# Nanobody substitutions against a Marinobacter HipA-domain protein

The target is the HipA N-terminal subdomain 1 domain-containing protein from Marinobacter.

Target sequence: MKALVKMNRIVAGTLRRQGSKVTFEYDKDYLTLGQPALSKSLPLRPEPYESEGLPAYFSGLVSEGWLKRVQSREQRIDSDDDFALLVHNGGDLPGAITIELLDLS

Starting nanobody (VHH), numbered sequentially along the chain: EVQLVESGGGVVQPGGSLRLSCAASGSLSSFGVLYWYRQAAGIERELIATITRGGIPDYVDSVKGRFTISRDNSENTMYLQMNSLRAEDTGLYYCAAIRKVRGRPVYYWGQGTLVTVSS

Backbone model:
Amino acid sequence: MKALVKMNRIVAGTLRRQGSKVTFEYDKDYLTLGQPALSKSLPLRPEPYESEGLPAYFSGLVSEGWLKRVQSREQRIDSDDDFALLVHNGGDLPGAITIELLDLS
Amino acid sequence: EVQLVESGGGVVQPGGSLRLSCAASGSLSSFGVLYWYRQAAGIERELIATITRGGIPDYVDSVKGRFTISRDNSENTMYLQMNSLRAEDTGLYYCAAIRKVRGRPVYYWGQGTLVTVSS
């Protein structure tokens, strides 16, 4: 799965899952703008960030409680699949961040 | 074409201080993010600090509280103030920067300046 991450409607980077591995990579054009990093845990760098599962910043954006249960049921997504829940609901996040699903494969 | 040149490296005792400079041959304000990287012998180059166009610094945990990045656009120079130096800070220090050239992101590197913390 592949998703576009936007901050204040500006493309900031790409979030990608392949198996259990998740990568986040800042958009090179975003780096040329000199906008603030998404999080203190994701300093502005050209090299990708790799992790098992979502990085903490993105994990914290996933819905919880009753809303997570509704999303999981209605979208037929495992309630433990935080990546899928995030990218399928990325238009309804609080604050200035949005996540747009680009590719299901 | 813009060049980045580091200076200020040298030999220092543990607990000592050094100030590194990264001079740009063109306008420093043309760059989005400025970076300091370091490389110890036999190890991959690691990011240690960044500063945005707006002057917002960020650091990796290993240098936080000891190192301070700054930029002075009027002198076309970025700085790294390194305090409380340790043996593990020994390495080749590089500045780097990114900007658009004809609509494409282009990444620039300096040649490096050597810092040796001798115990």

All structures and binding outcomes are computed predictions, and experiments might show something different.

## 1. Y107→L

Judged against the starting nanobody, Y107→L in CDR3 confers essentially no change in predicted binding. The starting nanobody cannot be placed reliably on the target, and the new leucine only grazes target P46, a loop residue. The starting sequence remains the working design.

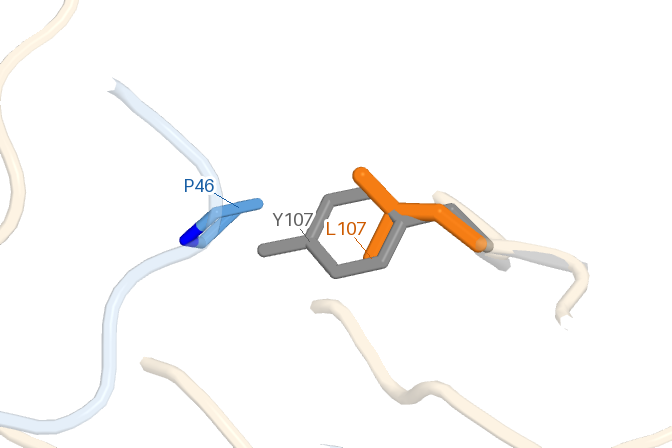
Y107→L beside target P46, with the old side chain in gray, the new one in orange and the target residue in blue. These views use one predicted model apiece and draw its polar contacts as dashes; the text goes by what most predictions agree on, which may be fewer bonds.

## 2. K100→R/Y107→E

If K100→R/Y107→E goes ahead, the working design is expected to remain the better binder. These CDR3 substitutions keep one positive charge and replace an aromatic ring with an acid. Neither design has a dependable binding geometry, so contacts cannot explain the decline.

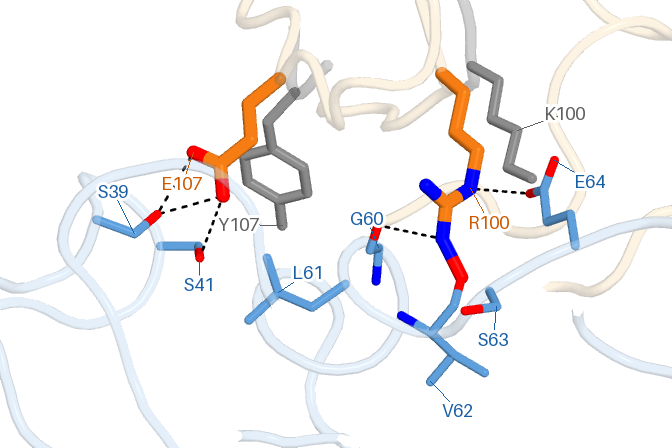
K100→R/Y107→E with target S39, S41 and G60 to E64, the old binder laid onto the new pose.

## 3. I98→Y/P105→Y

With I98→Y/P105→Y, predicted binding deteriorates versus the working design. CDR3 receives two large aromatic side chains, but its position on the target stays uncertain, leaving no contacts to interpret. Neither substitution is kept.

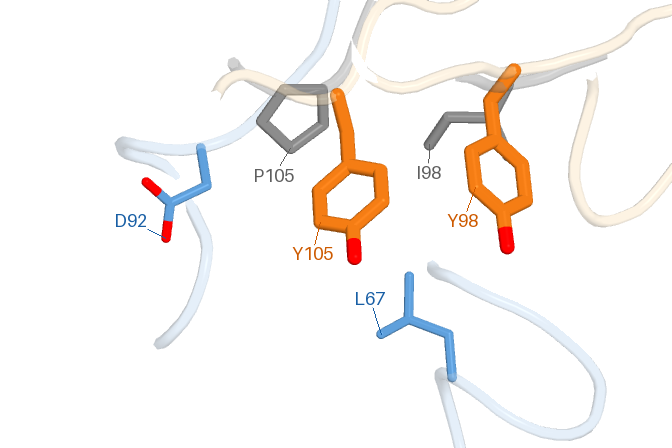
I98→Y/P105→Y with target L67 and D92, the old binder laid onto the new pose.

## 4. P57→A/Y107→L

Calculations indicate that P57→A/Y107→L strongly favors complex formation. The binder now adopts a defined position, in which A57 in CDR2 hydrogen-bonds through its backbone to target K40 and L107 lightly contacts target P46. Since Y107→L alone is neutral, the gain appears to need the alanine, possibly together with the leucine. Removing proline frees the backbone, which may help in this setting. The pair becomes the working design.

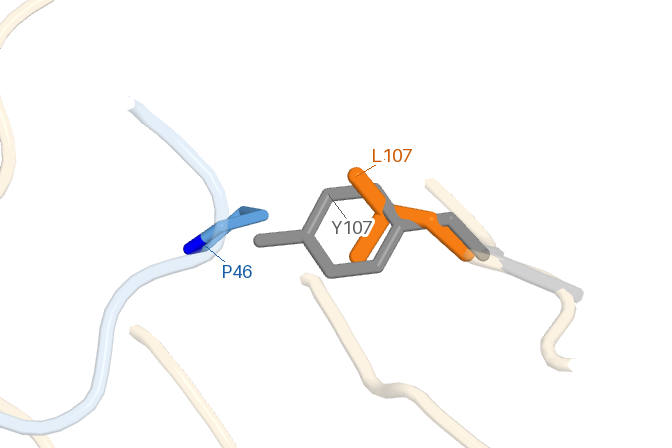
The Y107→L substitution beside target P46.

## 5. S30→T/K100→R

Judged against the working design, S30→T/K100→R confers diminished predicted binding. Neither residue at CDR1 position 30 holds a lasting target contact. Binder K100 forms a salt bridge with target D29 and rests against D29 and T32 on a target helix, whereas arginine keeps only the salt bridge. The lost packing is a plausible cause, although the substitutions are not tested separately. Both are dropped.

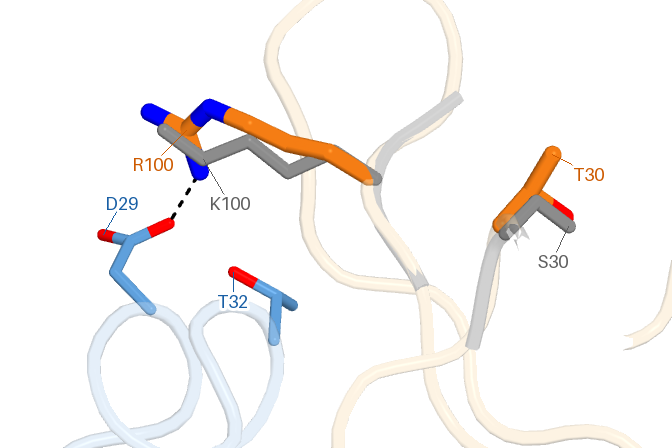
S30→T/K100→R with target D29 and T32.

## 6. Y35→W

If Y35→W goes ahead, the working design is predicted to be outperformed. The CDR1 tyrosine lies against target L44 and P46. Tryptophan contacts target L31, R45 and P46 and hydrogen-bonds to the backbone of L44, so its larger ring probably helps by spanning the target's helix and loop. Binder V33 also gains a backbone hydrogen bond with target L31, while binder T52 loses its packing against target G34. W35 is carried forward.

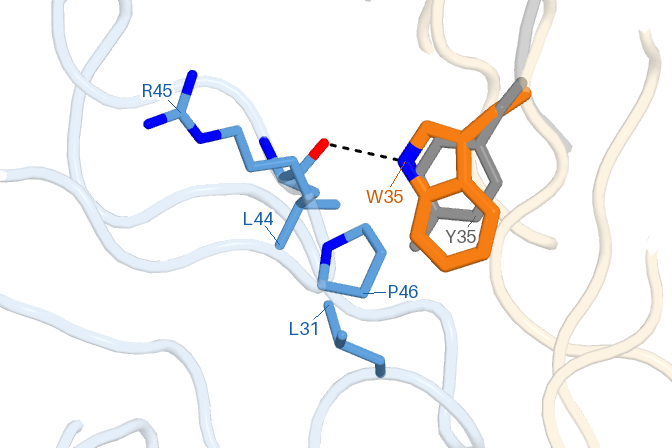
Y35→W among target L31, L44, R45 and P46.

## 7. I98→F

With I98→F, predicted binding deteriorates sharply versus the working design. The CDR3 isoleucine nestles against K28, L31 and T32 of the target helix, and with phenylalanine the binder can no longer be placed reliably. A rigid ring may fit poorly where a compact, branched side chain sits well. I98 stays.

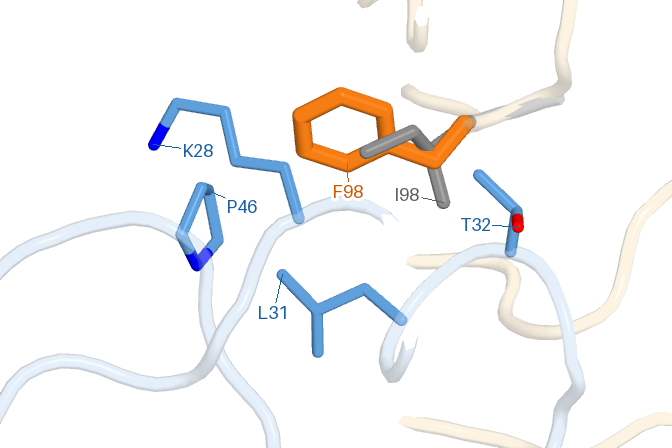
I98→F with target K28, L31, T32 and P46.

## 8. A57→P

Calculations indicate that A57→P is about neutral toward complex formation. The CDR2 alanine by now only brushes target K40, and the restored proline makes no persistent contact. Whatever alanine contributes in design 4 seems dispensable once W35 is present. The working design keeps A57.

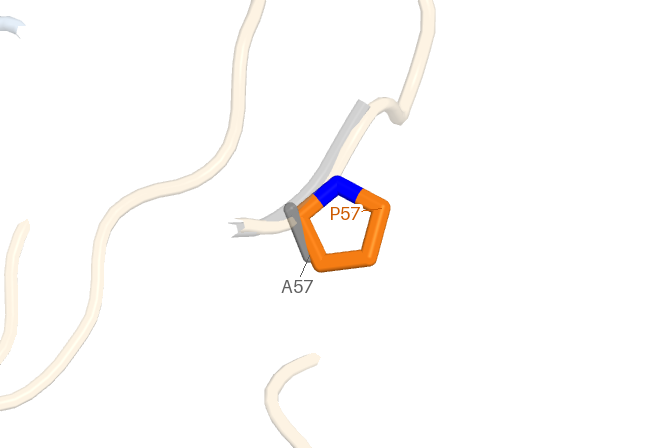
A57→P, with no target residue close enough to be drawn.

## 9. I98→L

Judged against the working design, I98→L confers weaker modelled binding. Leucine still meets target L31 and T32 but loses K28. Target L31 also loses its hydrogen bond with binder V33 and its packing with W35, and binder R53 no longer bonds to the backbone of target T32. New contacts from binder T52 to target G34 and binder P105 to target T32 apparently do not compensate. Shape seems to matter even at equal size, and I98 is retained.

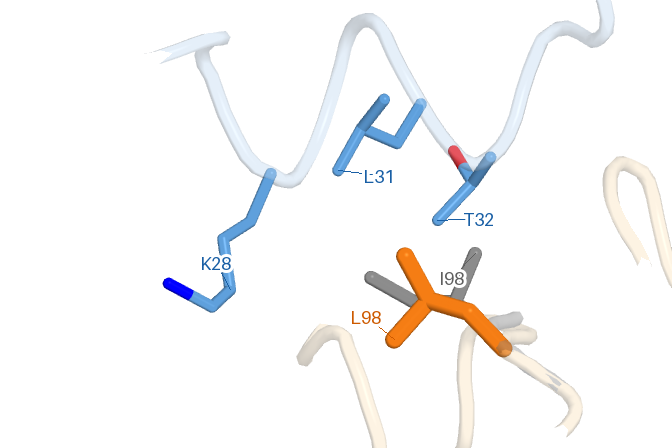
I98→L against target K28, L31 and T32.

## 10. R99→Q/K100→Y

If R99→Q/K100→Y is made in CDR3, the working design is expected to stay the better binder. Position 99 only skims target T32 either way. Tyrosine preserves the packing of K100 against target D29 and T32 but exchanges the salt bridge for a hydrogen bond. Binder R53 loses its bond to the backbone of target L33, and I98 its packing against target T32. Losing the charge pair may contribute, though neither substitution is isolated. Neither is kept.

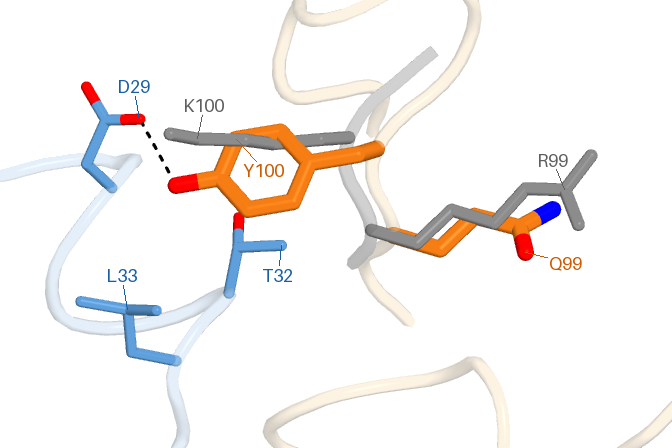
R99→Q/K100→Y with target D29, T32 and L33.

## 11. G32→R/I98→L

With G32→R/I98→L, predicted binding falls far below that of the working design. Binder G32 in CDR1 lightly contacts target L31 to G34, and I98 sits on the helix, but the variant has no reliable placement. Because I98→L alone costs less, arginine probably adds to the damage, perhaps by crowding the target. The pair is rejected.

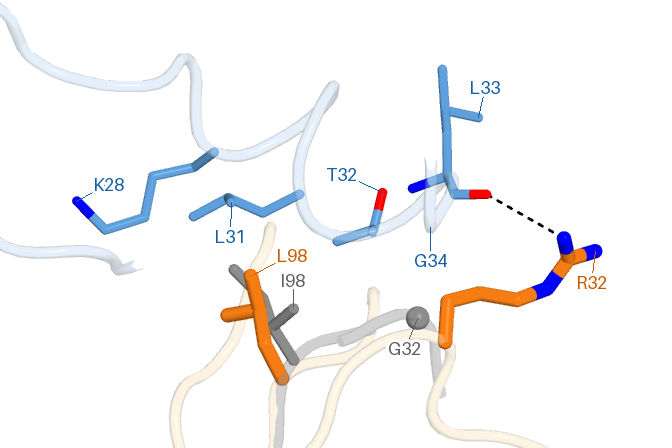
G32→R/I98→L with target K28 and L31 to G34.

## 12. P105→E

Calculations indicate that P105→E disfavors complex formation. The CDR3 proline lies against target K28 and D29. Glutamate keeps those contacts and reaches target T32, but brings its negative charge close to D29. Repulsion probably outweighs the added contact, and losing proline's rigidity may also matter. P105 stays.

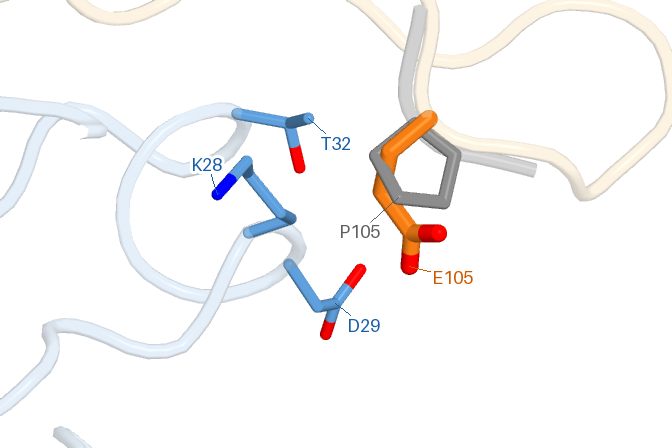
P105→E beside target K28, D29 and T32.

## 13. D58→S

Judged against the working design, D58→S confers improved predicted binding. The CDR2 aspartate forms a salt bridge with target K40, whereas serine merely grazes target P43. Binder V33 also loses its backbone bond with target L31, and K100 its packing against target D29. These contacts do not explain the gain, although a salt bridge need not repay the cost of stripping water from its charges. S58 joins the working design.

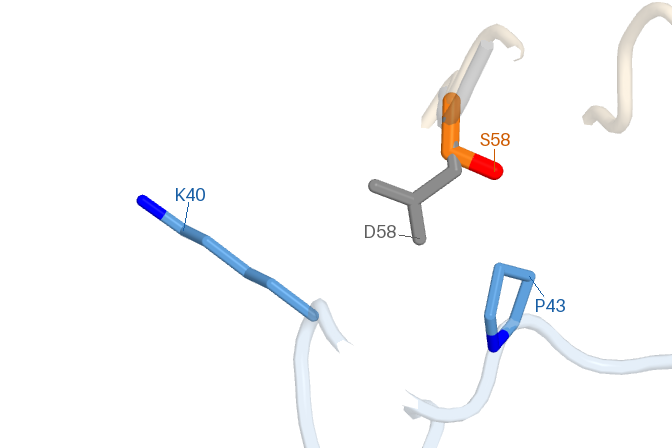
D58→S with target K40 and P43.

## 14. P105→Y

If P105→Y goes ahead, the working design is predicted to be much the better binder. Tyrosine retains proline's contacts with target K28 and D29, adds T32 and hydrogen-bonds to D29, while binder K100 loses its packing against T32. As with glutamate, more contact accompanies a poorer result, suggesting that proline's compact ring or its restraint on CDR3 matters more. P105 is retained.

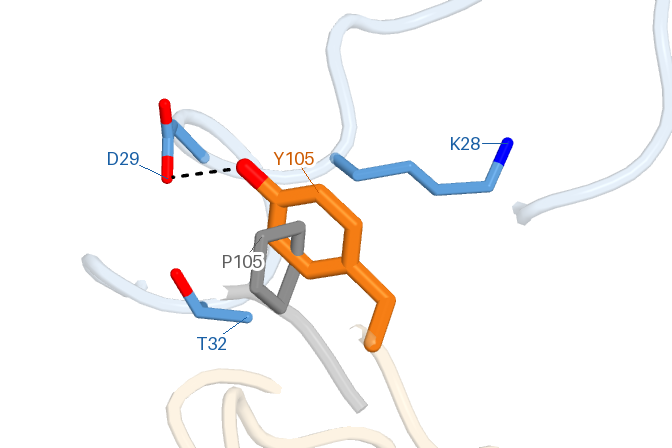
P105→Y beside target K28, D29 and T32.

## 15. V33→L/I98→D

With V33→L/I98→D, modelled binding deteriorates greatly versus the working design. Binder V33 in CDR1 contacts target L31 and L44, and I98 shares L31 with it. The variant has no trustworthy placement. An acid against this nonpolar surface is a likely liability, but the larger side chain at position 33 could also contribute. Both are discarded.

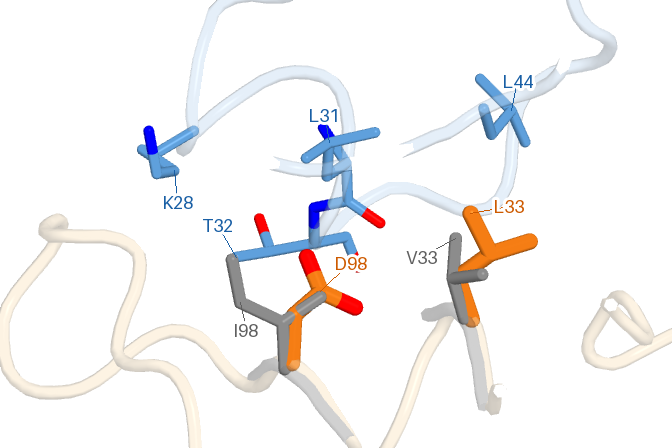
V33→L/I98→D with target K28, L31, T32 and L44, the variant laid onto the earlier design's pose.

## 16. I98→D/R99→H

Calculations indicate that I98→D/R99→H strongly disfavors complex formation. In the working design I98 is seated on the target helix, while R99 makes only glancing contact with target T32. The variant again lacks a defined position. Aspartate, shared with design 15, is the likelier cause, though it is not tested alone. The working design is unchanged.

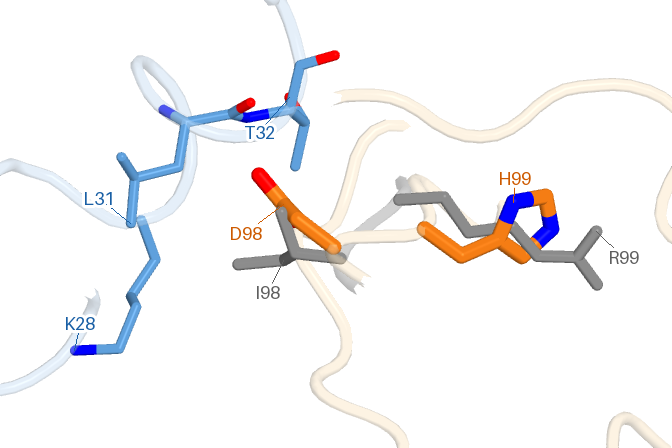
I98→D/R99→H with target K28, L31 and T32, the variant laid onto the earlier design's pose.

## 17. G32→N

Judged against the working design, G32→N confers diminished predicted binding. Where glycine makes only light contact, asparagine presses against target T32 and L33 and hydrogen-bonds to the T32 backbone. Binder T50 gains a bond to the backbone of target L44, and K100 regains packing against target D29. However, binder R53 loses its own bond to T32, and V33 its packing against target L31. A side chain here seems to displace useful interactions, so glycine stays.

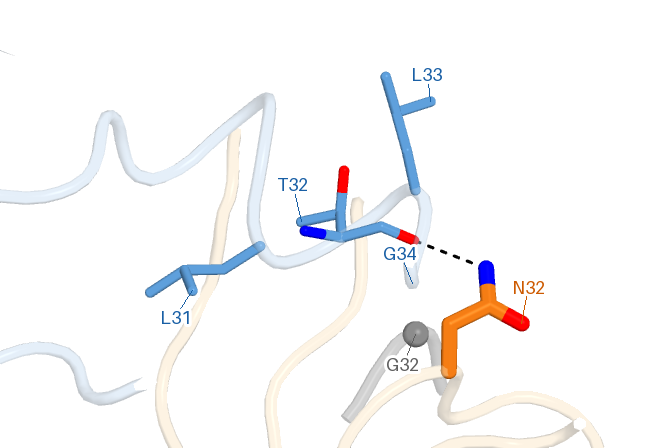
G32→N beside target L31, T32, L33 and G34.

## 18. T52→D

If T52→D goes ahead, the working design is expected to be roughly matched. Both CDR2 side chains skim the target loop residues G34, Q35 and L44, and aspartate also brushes P36. Binder V33, T50 and R53 gain hydrogen bonds to the backbones of target L31, L44 and G34, respectively. The contacts leave the lack of benefit unexplained, and T52 is kept.

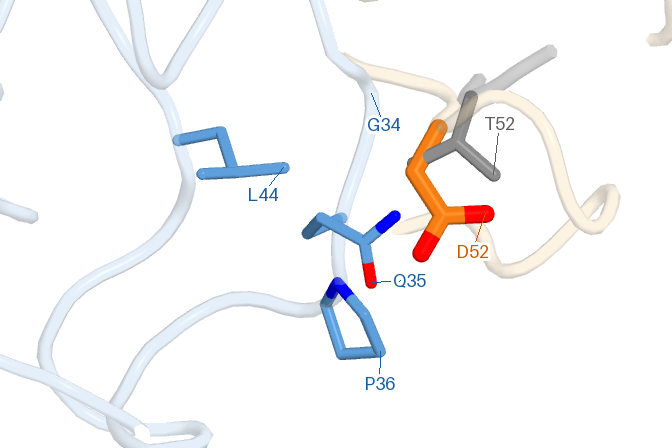
T52→D with target G34, Q35, P36 and L44.

## 19. L107→W

With L107→W, predicted binding deteriorates sharply versus the working design. Leucine rests on target P46, while tryptophan also extends to target K28 and L31. Binder P105 gains contact with target T32, but I98 loses K28, as it does in design 9. The bulky ring may intrude on the surface that I98 occupies. L107 stays.

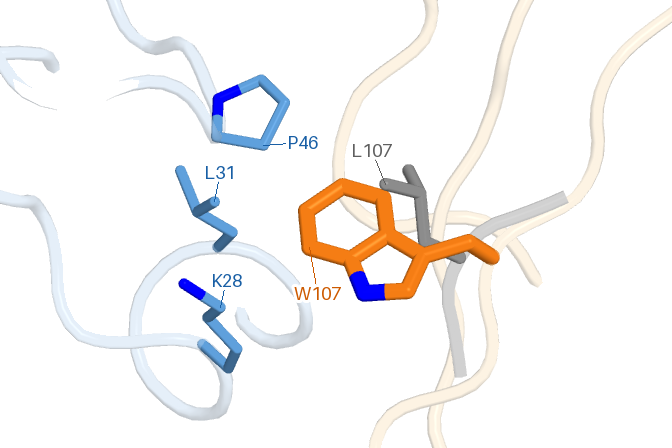
L107→W with target K28, L31 and P46.

## The final design and what the target favors

The best design overall is design 13, which carries Y35→W/P57→A/D58→S/Y107→L. It is predicted to bind far better than the starting nanobody, and its interface is modelled with moderate confidence.

Final sequence: EVQLVESGGGVVQPGGSLRLSCAASGSLSSFGVLWWYRQAAGIERELIATITRGGIASYVDSVKGRFTISRDNSENTMYLQMNSLRAEDTGLYYCAAIRKVRGRPVLYWGQGTLVTVSS

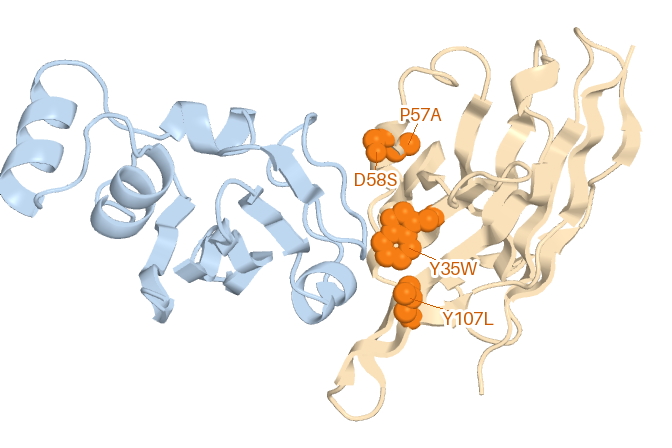
The whole final complex, with the target in pale blue, the binder in pale orange and the side chains that differ from the start as orange spheres.

The predictions favor a binder that covers both the target helix at K28 to L33 and the loop at L44 to E47. Tryptophan at binder position 35 links them, combining broad nonpolar contact with a hydrogen bond to the target backbone, and V33 lies against both L31 and L44 of the target. Along the loop, binder L107 meets target P46, while framework residues L47 and Y37 engage target R45 and E47, respectively.

On the helix, the predictions favor a close fit. Among the residues tried, isoleucine is preferred at binder position 98, where even leucine falls short. Lysine at 100 pairs with target D29 and lies against T32, and proline at 105 suits target K28 and D29. Glycine at 32 appears to leave room for binder R53 to bond to the target backbone at T32 and L33. At the edge of the site, serine is preferred to aspartate at binder position 58, while 52 and 57 tolerate the alternatives tried once W35 is present.

The predictions argue against aromatic bulk at binder positions 98 and 105, tryptophan at 107, larger residues at 32, and acids at 105 or, probably, 98. They favor preserving the existing fit to the helix over adding contacts that disturb it.